Student: How does a binder grip a site where greasy helical side chains lie beside loop backbone and charged groups? The target is a putative PIN-family toxin component of a Meiothermus toxin-antitoxin system, and the binder is a nanobody.

Target: MRVVLDTNIYISTLIAPASRVARVYWAWRSGQFTLLTSRAQLAELRRVSRYAKFKDIIRPAQAGAMINTLKARAELVPHGKAKPLSQDTDDDLILLIATEGKANYLVSLDEEHVLSLKKVGKTRIIRPEQLMKLLE

Starting binder: QVQLVESGGGLVQAGGSLRLSCGASGTEFRAYVMGWYRQASGKQRELVASIRSDGSTNYADSVKGRFTISRDNAKNTVYLQMNSLKPEDTAVYYCKAFGLDGGYFRDYWGQGTQVTVSS

This is the structural model for those sequences.
């Protein structure tokens, strides 16, 4: 099972490691699925973790440790250029990782821009709780 | 949607203590960083203390050693124990929840509770 996670799932795990959303990340850490990411997504994760809204909430060492774990243990998907032109929530990067990495699932909570697509190519777009049910 | 209700404010003499409570409802409490902010008359709202879902804390320098933030995830409640109170601690104290809600990181605020420290 090959899975892409929306960047906000990683951020939410840093903020709230005991939350239901964080269970997806910990399921990967326990070896329950293959996690796909890219160098561009890890750069985005580092950048977003340093936003003013996360000041005093996410420590740099905490974000660094997660990124190092992802680099060491996740599958890094090569892909074309990320689209850093806009800071909005368009999420083109995670869709690109999913298609280039031949993901079975893309996990997101973004109703408006990501979940509304339902799928991209052969990749199904699902919520965190739907993934957890599949892993039962 | 998170709804926050503060309580425990009031009038206290300098050197005294108060305990503030903030009850949260509406969604998963463990998904949120909880915090206390205060706003003195004519001043900007400032962070007093925050606590993550794992119990790790952060304090403003002005309150370190005097104030303690804690949370009870089973009761969906965050507390601020305020000891050795000074007149400079007089302010409206606000509870805040911060977390991922509906795909976005959002702030939720309580209505505030007044703390007045007399000399």
């Amino acid at each position: 099972m090959r899975v892409v996670l929306d960047t906000n799932i990683y951020i939410s795990t840093l903020i709230a490691p005991a939350s239901r959303v964080a269970r997806v990340y910990w399921a990967w850490r326990s070896g329950q699925f293959t996690l796909l990411t890219s160098r561009a997504q890890l750069a985005e994760l580092r950048r977003v973790s340093r936003y003013a809204k996360f000041k005093d909430i996410i420590r740099p060492a905490q974000a660094g440790a997660m990124i190092n774990t992802l680099k060491a243990r996740a599958e890094l998907v090569p892909h074309g250029k990320a689209k850093p032109l806009s800071q909005d929530t368009d999420d083109d990067l995670i869709l690109l990782i999913a298609t280039e990495g031949k993901a079975n699932y893309l996990v997101s909570l973004d109703e408006e821009h990501v979940l509304s697509l339902k799928k991209v190519g052969k990749t199904r777009i699902i919520r965190p709780e739907q993934l957890m049910k599949l892993l039962e | 949607q998170v709804q926050l209700v503060e309580s425990g404010g009031g009038l206290v003499q300098a050197g005294g203590s108060l305990r503030l409570s903030c009850g949260a409802s509406g969604t998963e409490f463990r998904a949120y960083v909880m915090g206390w902010y205060r706003q003195a008359s004519g001043k900007q709202r400032e962070l007093v203390a925050s606590i993550r879902s794992d119990g790790s804390t952060n304090y403003a320098d002005s309150v370190k050693g005097r104030f303690t933030i804690s949370r009870d995830n089973a009761k969906n409640t965050v507390y601020l124990q305020m000891n050795s109170l000074k007149p400079e601690d007089t302010a409206v104290y606000y509870c805040k929840a911060f977390g991922l809600d509906g795909g976005y990181f959002r702030d939720y605020w309580g209505q505030g509770t007044q703390v007045t420290v007399s000399s």

Tutor: It must bury nonpolar surface without stranding polar groups. All structures and binding effects here come from computation, not measurement. Numbering runs sequentially along each chain, not by an antibody scheme. Each step builds on the best design so far, the reference.

Student: The binder's S53, in CDR2, grazes target residues I15 through A18. Does S53N outperform the starting design?

Tutor: No, it is predicted to underperform. Asparagine settles against target A16 and A18, and binder L47 reaches target D56. However, binder R52 loses its hydrogen bond to the D56 backbone and its packing against target I57, which may outweigh those gains.

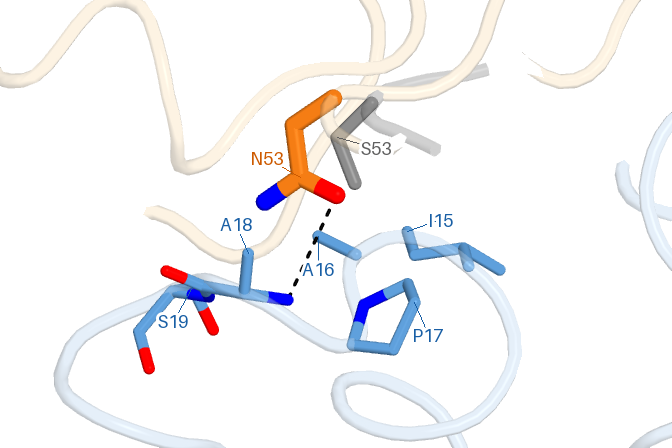
S53N, with the old side chain gray, the new one orange, and target I15 through S19 blue. Only one of the repeated predictions is pictured each time, with dashes for its possible hydrogen bonds; the text goes by what most predictions agree on, which may be fewer bonds.

Student: In CDR1, R30 brushes target A16, A18 and S19. Does R30M give better affinity?

Tutor: Yes, better predicted affinity, so it becomes the reference. Methionine makes the same faint contacts, while binder R52 trades its D56 bond and I57 packing for a hydrogen bond to target Q62. An uncharged side chain may suit this loop, but the contacts don't clearly explain the gain.

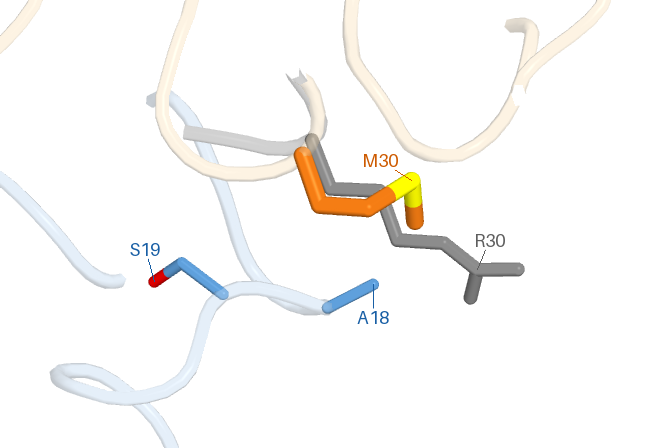
R30M beside target A18 and S19.

Student: With M30 in place, S53 skims target A16, P17 and A18. Does S53N make this a better binder?

Tutor: No, a worse one in the prediction. Asparagine again rests against A16 and A18, and no lost contact accounts for the decline.

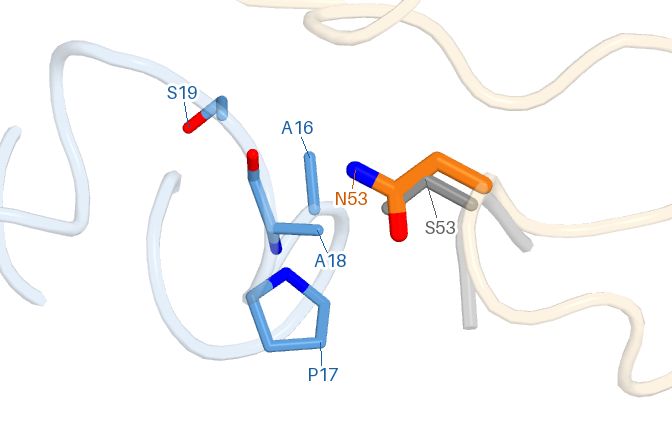
S53N beside target A16 through S19.

Student: Binder E28 lies against target S19 and R20, hydrogen-bonding to the R20 backbone. Would E28Q outcompete the reference?

Tutor: No, it would be expected to lose. Glutamine keeps no stable contact, although binder L47 and S53 gain some. The negative charge probably helps hold this position near the arginine.

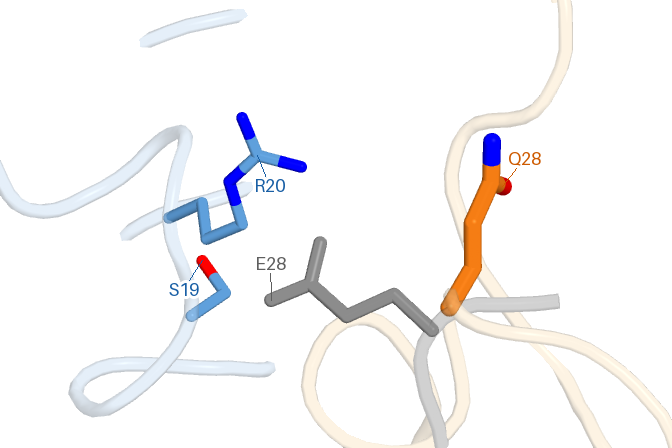
E28Q beside target S19 and R20.

Student: In CDR3, G102 grazes target L109, and Y104 grazes target D110, E112 and H113. Does G102N with Y104I outperform the reference?

Tutor: No, the modelled pair underperforms. N102 still only brushes L109, and I104 has no lasting contact. Isoleucine may suit that polar patch poorly, but either substitution could be responsible.

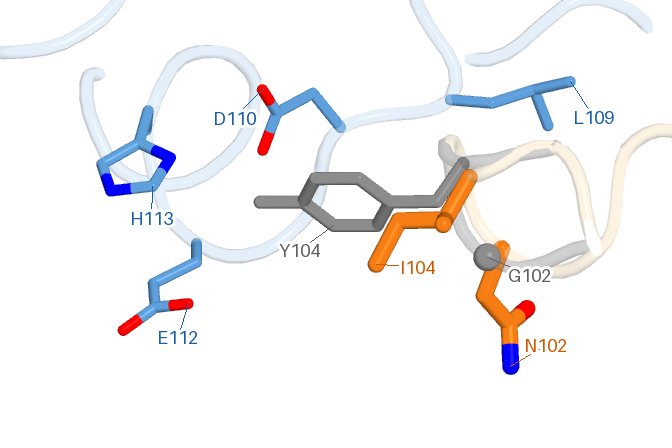
Y104I and G102N with target L109, D110, E112 and H113.

Student: Binder S53 lightly meets target A16 through A18, while F98 in CDR3 presses against target I15, K53, F54 and I57. Does S53N with F98L give better affinity?

Tutor: Yes, computed affinity improves, and both carry forward. N53 hydrogen-bonds to the A16 and A18 backbone, L98 keeps only F54, and binder E28 forms a salt bridge with target R20. Since S53N alone loses on this background, F98L makes the difference, perhaps by letting CDR2 seat differently. Whether it helps without N53 is unknown.

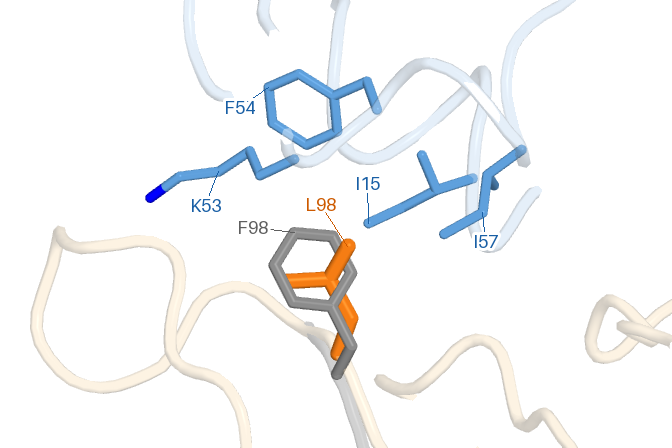
F98L with target I15, K53, F54 and I57.

Student: Binder A31 sits at the edge of target A16 and S19. Does A31I make a better binder?

Tutor: No, a worse one is predicted. Isoleucine finds no steady partner. Binder Y32 meets target S12 and I15, while binder V33 and R52 leave I15 and the salt bridge breaks. The added bulk seems to shift the pose.

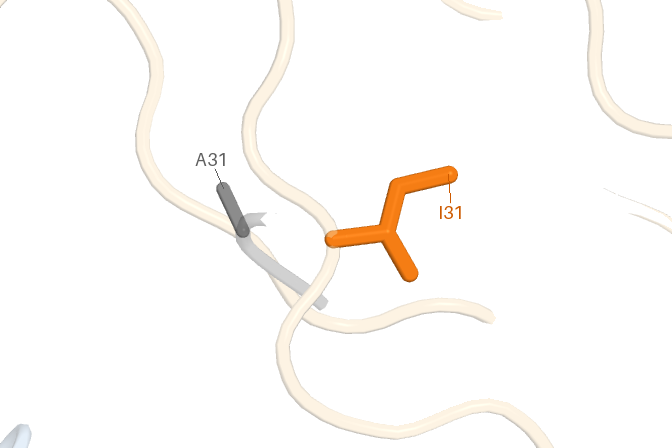
A31I, with the old binder laid onto the new pose and no target residue close enough to draw.

Student: Binder L98 rests on target F54. Would L98M outcompete the reference?

Tutor: No, it is expected to lose. Methionine reaches target I15, K53, F54 and I57, as phenylalanine does, so touching more residues need not help. Leucine's compact, branched shape may fit better.

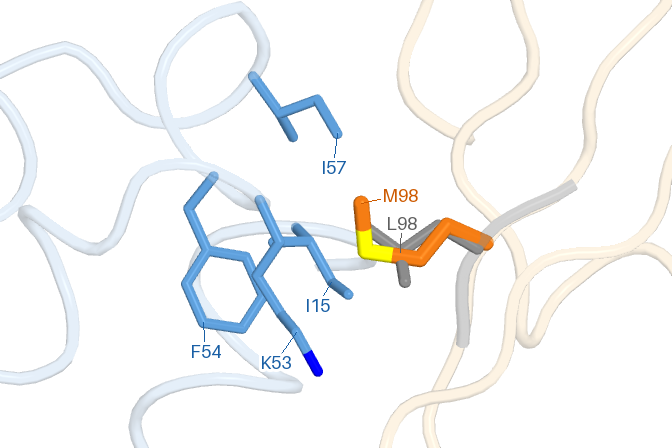
L98M with target I15, K53, F54 and I57.

Student: Binder E28 pairs with target R20, and N53 bonds to the target backbone at A16 and A18. Does E28Q with N53F outperform the reference?

Tutor: No, it underperforms by a wide predicted margin. Both positions disengage, and binder Y32 displaces V33 and R52 at target I15. Losing both a charge and a hydrogen-bonding amide is the likely cause, though their shares are unclear.

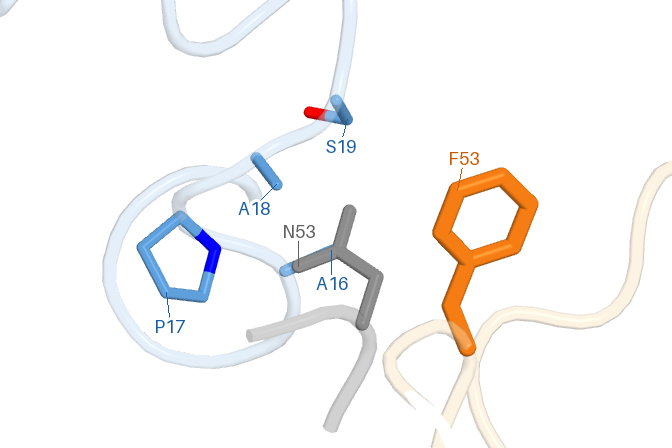
N53F beside target A16 through S19.

Student: Binder N53 holds that same loop, and L100 lies against target N8, S12 and L109. Does N53G with L100A give better affinity?

Tutor: No, far poorer computed affinity. Glycine lets go of the loop, and alanine only just reaches S12 and L109. Trimming both probably weakens two separate footholds.

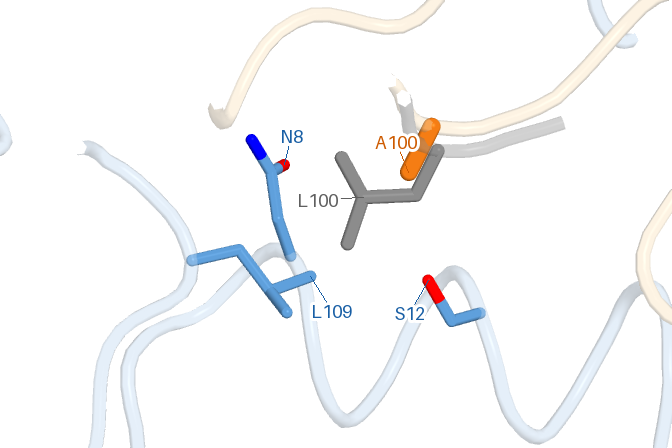
L100A with target N8, S12 and L109.

Student: Binder M30 now leans on target A18. Does M30I make a better binder?

Tutor: No, a worse one as modelled. Isoleucine merely skims target A16, A18 and S19, and binder E28 loses its salt bridge. Branching near the backbone may fit less easily here than flexible methionine.

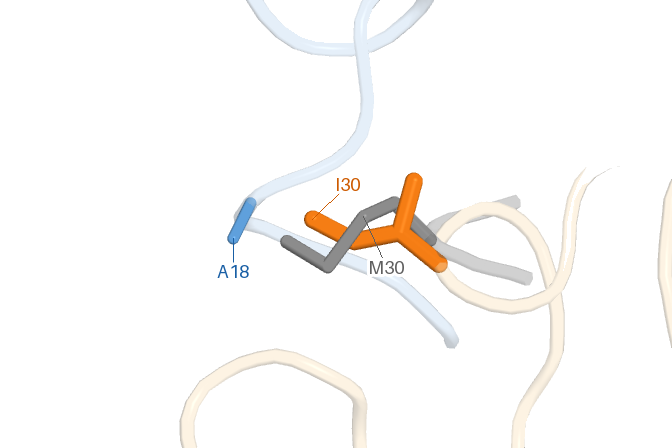
M30I beside target A18.

Student: Alongside that M30 contact, binder Y104 hydrogen-bonds to target E112. Would M30I with Y104G outcompete the reference?

Tutor: No, it is predicted to lose heavily. I30 again skims the loop, and G104 only grazes target N8. The drop exceeds that of M30I alone, suggesting that tyrosine's hydrogen bond matters or that glycine loosens CDR3.

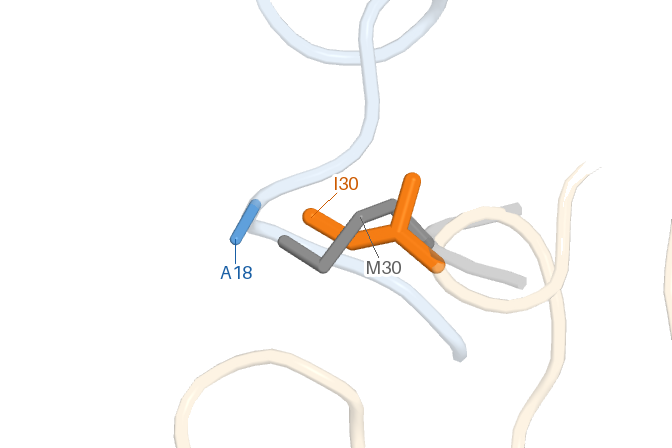
M30I, one substitution of the pair, beside target A18.

Student: Binder E28 pairs with target R20, while F105 nestles among target N8, I11, S12, I15 and F54. Does E28D with F105W outperform the reference?

Tutor: No, it underperforms in the prediction. The shorter aspartate hardly reaches R20. Tryptophan adds contact with target K53 and a hydrogen bond to N8, but binder G103 loses its backbone bond to N8. Either reduced reach or added bulk could be responsible.

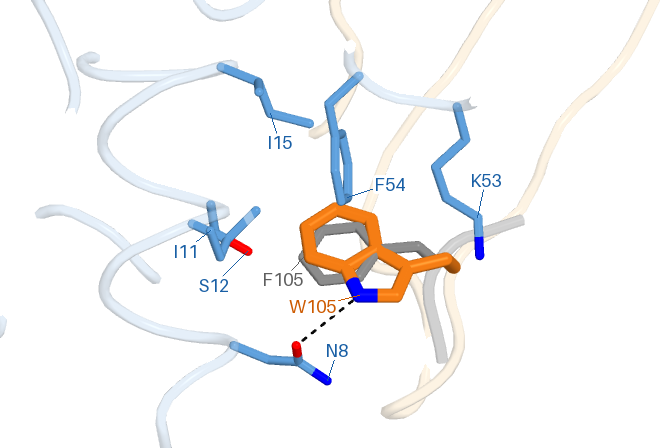
F105W with target N8, I11, S12, I15, K53 and F54.

Student: Binder V33 contacts target I15 and I57. Does V33A give better affinity?

Tutor: Yes, better predicted affinity, and it joins the reference. Alanine keeps only I57, but binder Y37 now hydrogen-bonds to target D56, and binder S50 to its backbone. A smaller side chain plausibly lets this face approach the loop more closely.

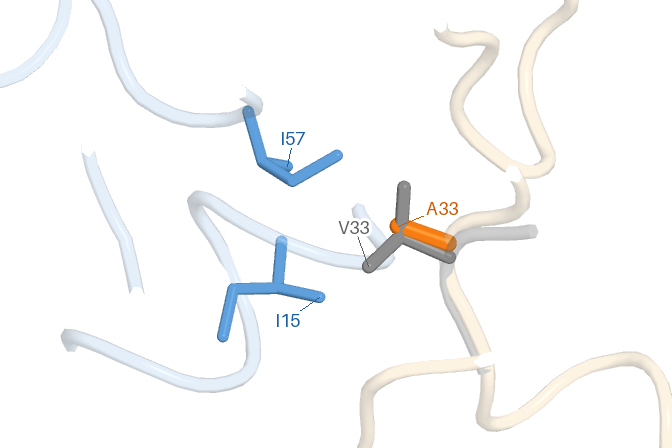
V33A with target I15 and I57.

Student: Binder A33 sits against target I57. Does A33Q make a better binder?

Tutor: No, a far worse one is predicted. Glutamine touches both I15 and I57, but binder Y37 loses its packing with target D56, S50 its backbone bond, and R52 its packing with I57. That fits the idea that bulk here obstructs the neighbours.

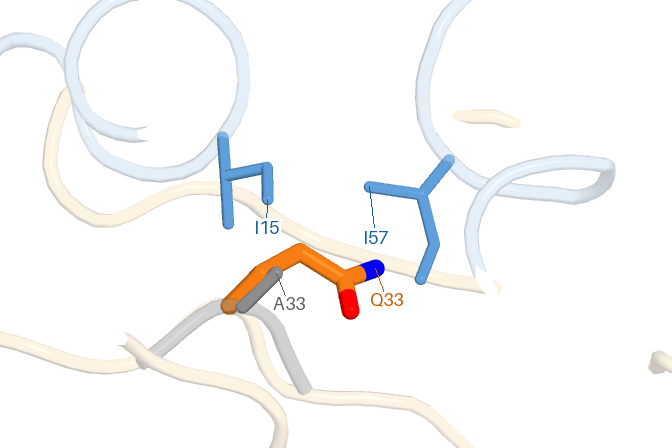
A33Q with target I15 and I57.

Student: Binder N53 meets target A16 and bonds to the A18 backbone, while L98 now touches target I15 and F54. Would N53S with L98G outcompete the reference?

Tutor: No, it would be expected to lose. Serine preserves the loop contacts, whereas glycine scarcely reaches I15, and binder N58, L100 and F105 shed contacts. The missing leucine is the likelier cause, though this pair doesn't isolate it.

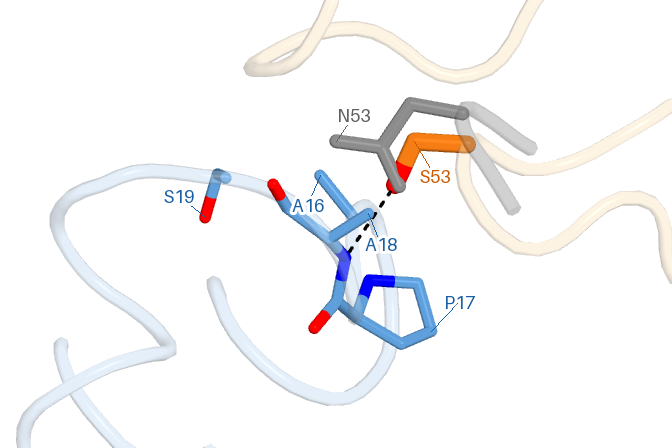
N53S beside target A16 through S19.

Student: Which design comes out best overall?

Tutor: The one carrying R30M, V33A, S53N and F98L. It is predicted to bind far better than the start, with a confidently modelled interface.

Final binder: QVQLVESGGGLVQAGGSLRLSCGASGTEFMAYAMGWYRQASGKQRELVASIRNDGSTNYADSVKGRFTISRDNAKNTVYLQMNSLKPEDTAVYYCKALGLDGGYFRDYWGQGTQVTVSS

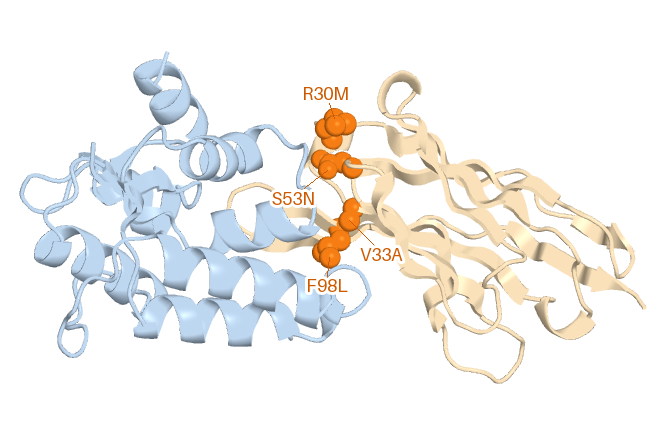
The final complex, with the target pale blue, the binder pale orange, and side chains that differ from the start as orange spheres.

Student: What does this target want from a binder?

Tutor: The predictions favor a hydrophobic CDR3 centre, with L98 and F105 against target I15 and F54, and L100 against target N8 and L109. Around it they favor polar partners: binder Y104 for target E112, Y37 and S50 for target D56, and N58 for target R59. The target's A16 to A18 loop suits a flexible methionine at binder position 30 and, when L98 accompanies it, asparagine at 53. Glutamate remains the preferred choice at 28, although its contact with target R20 doesn't persist in the final model.

They also favor keeping binder positions 31 and 33 small. They disfavor longer side chains at 98 and designs that strip 98, 100 or 104 down to glycine or alanine. Here, a side chain that leaves its neighbours room to engage can serve better than one that touches more of the target itself.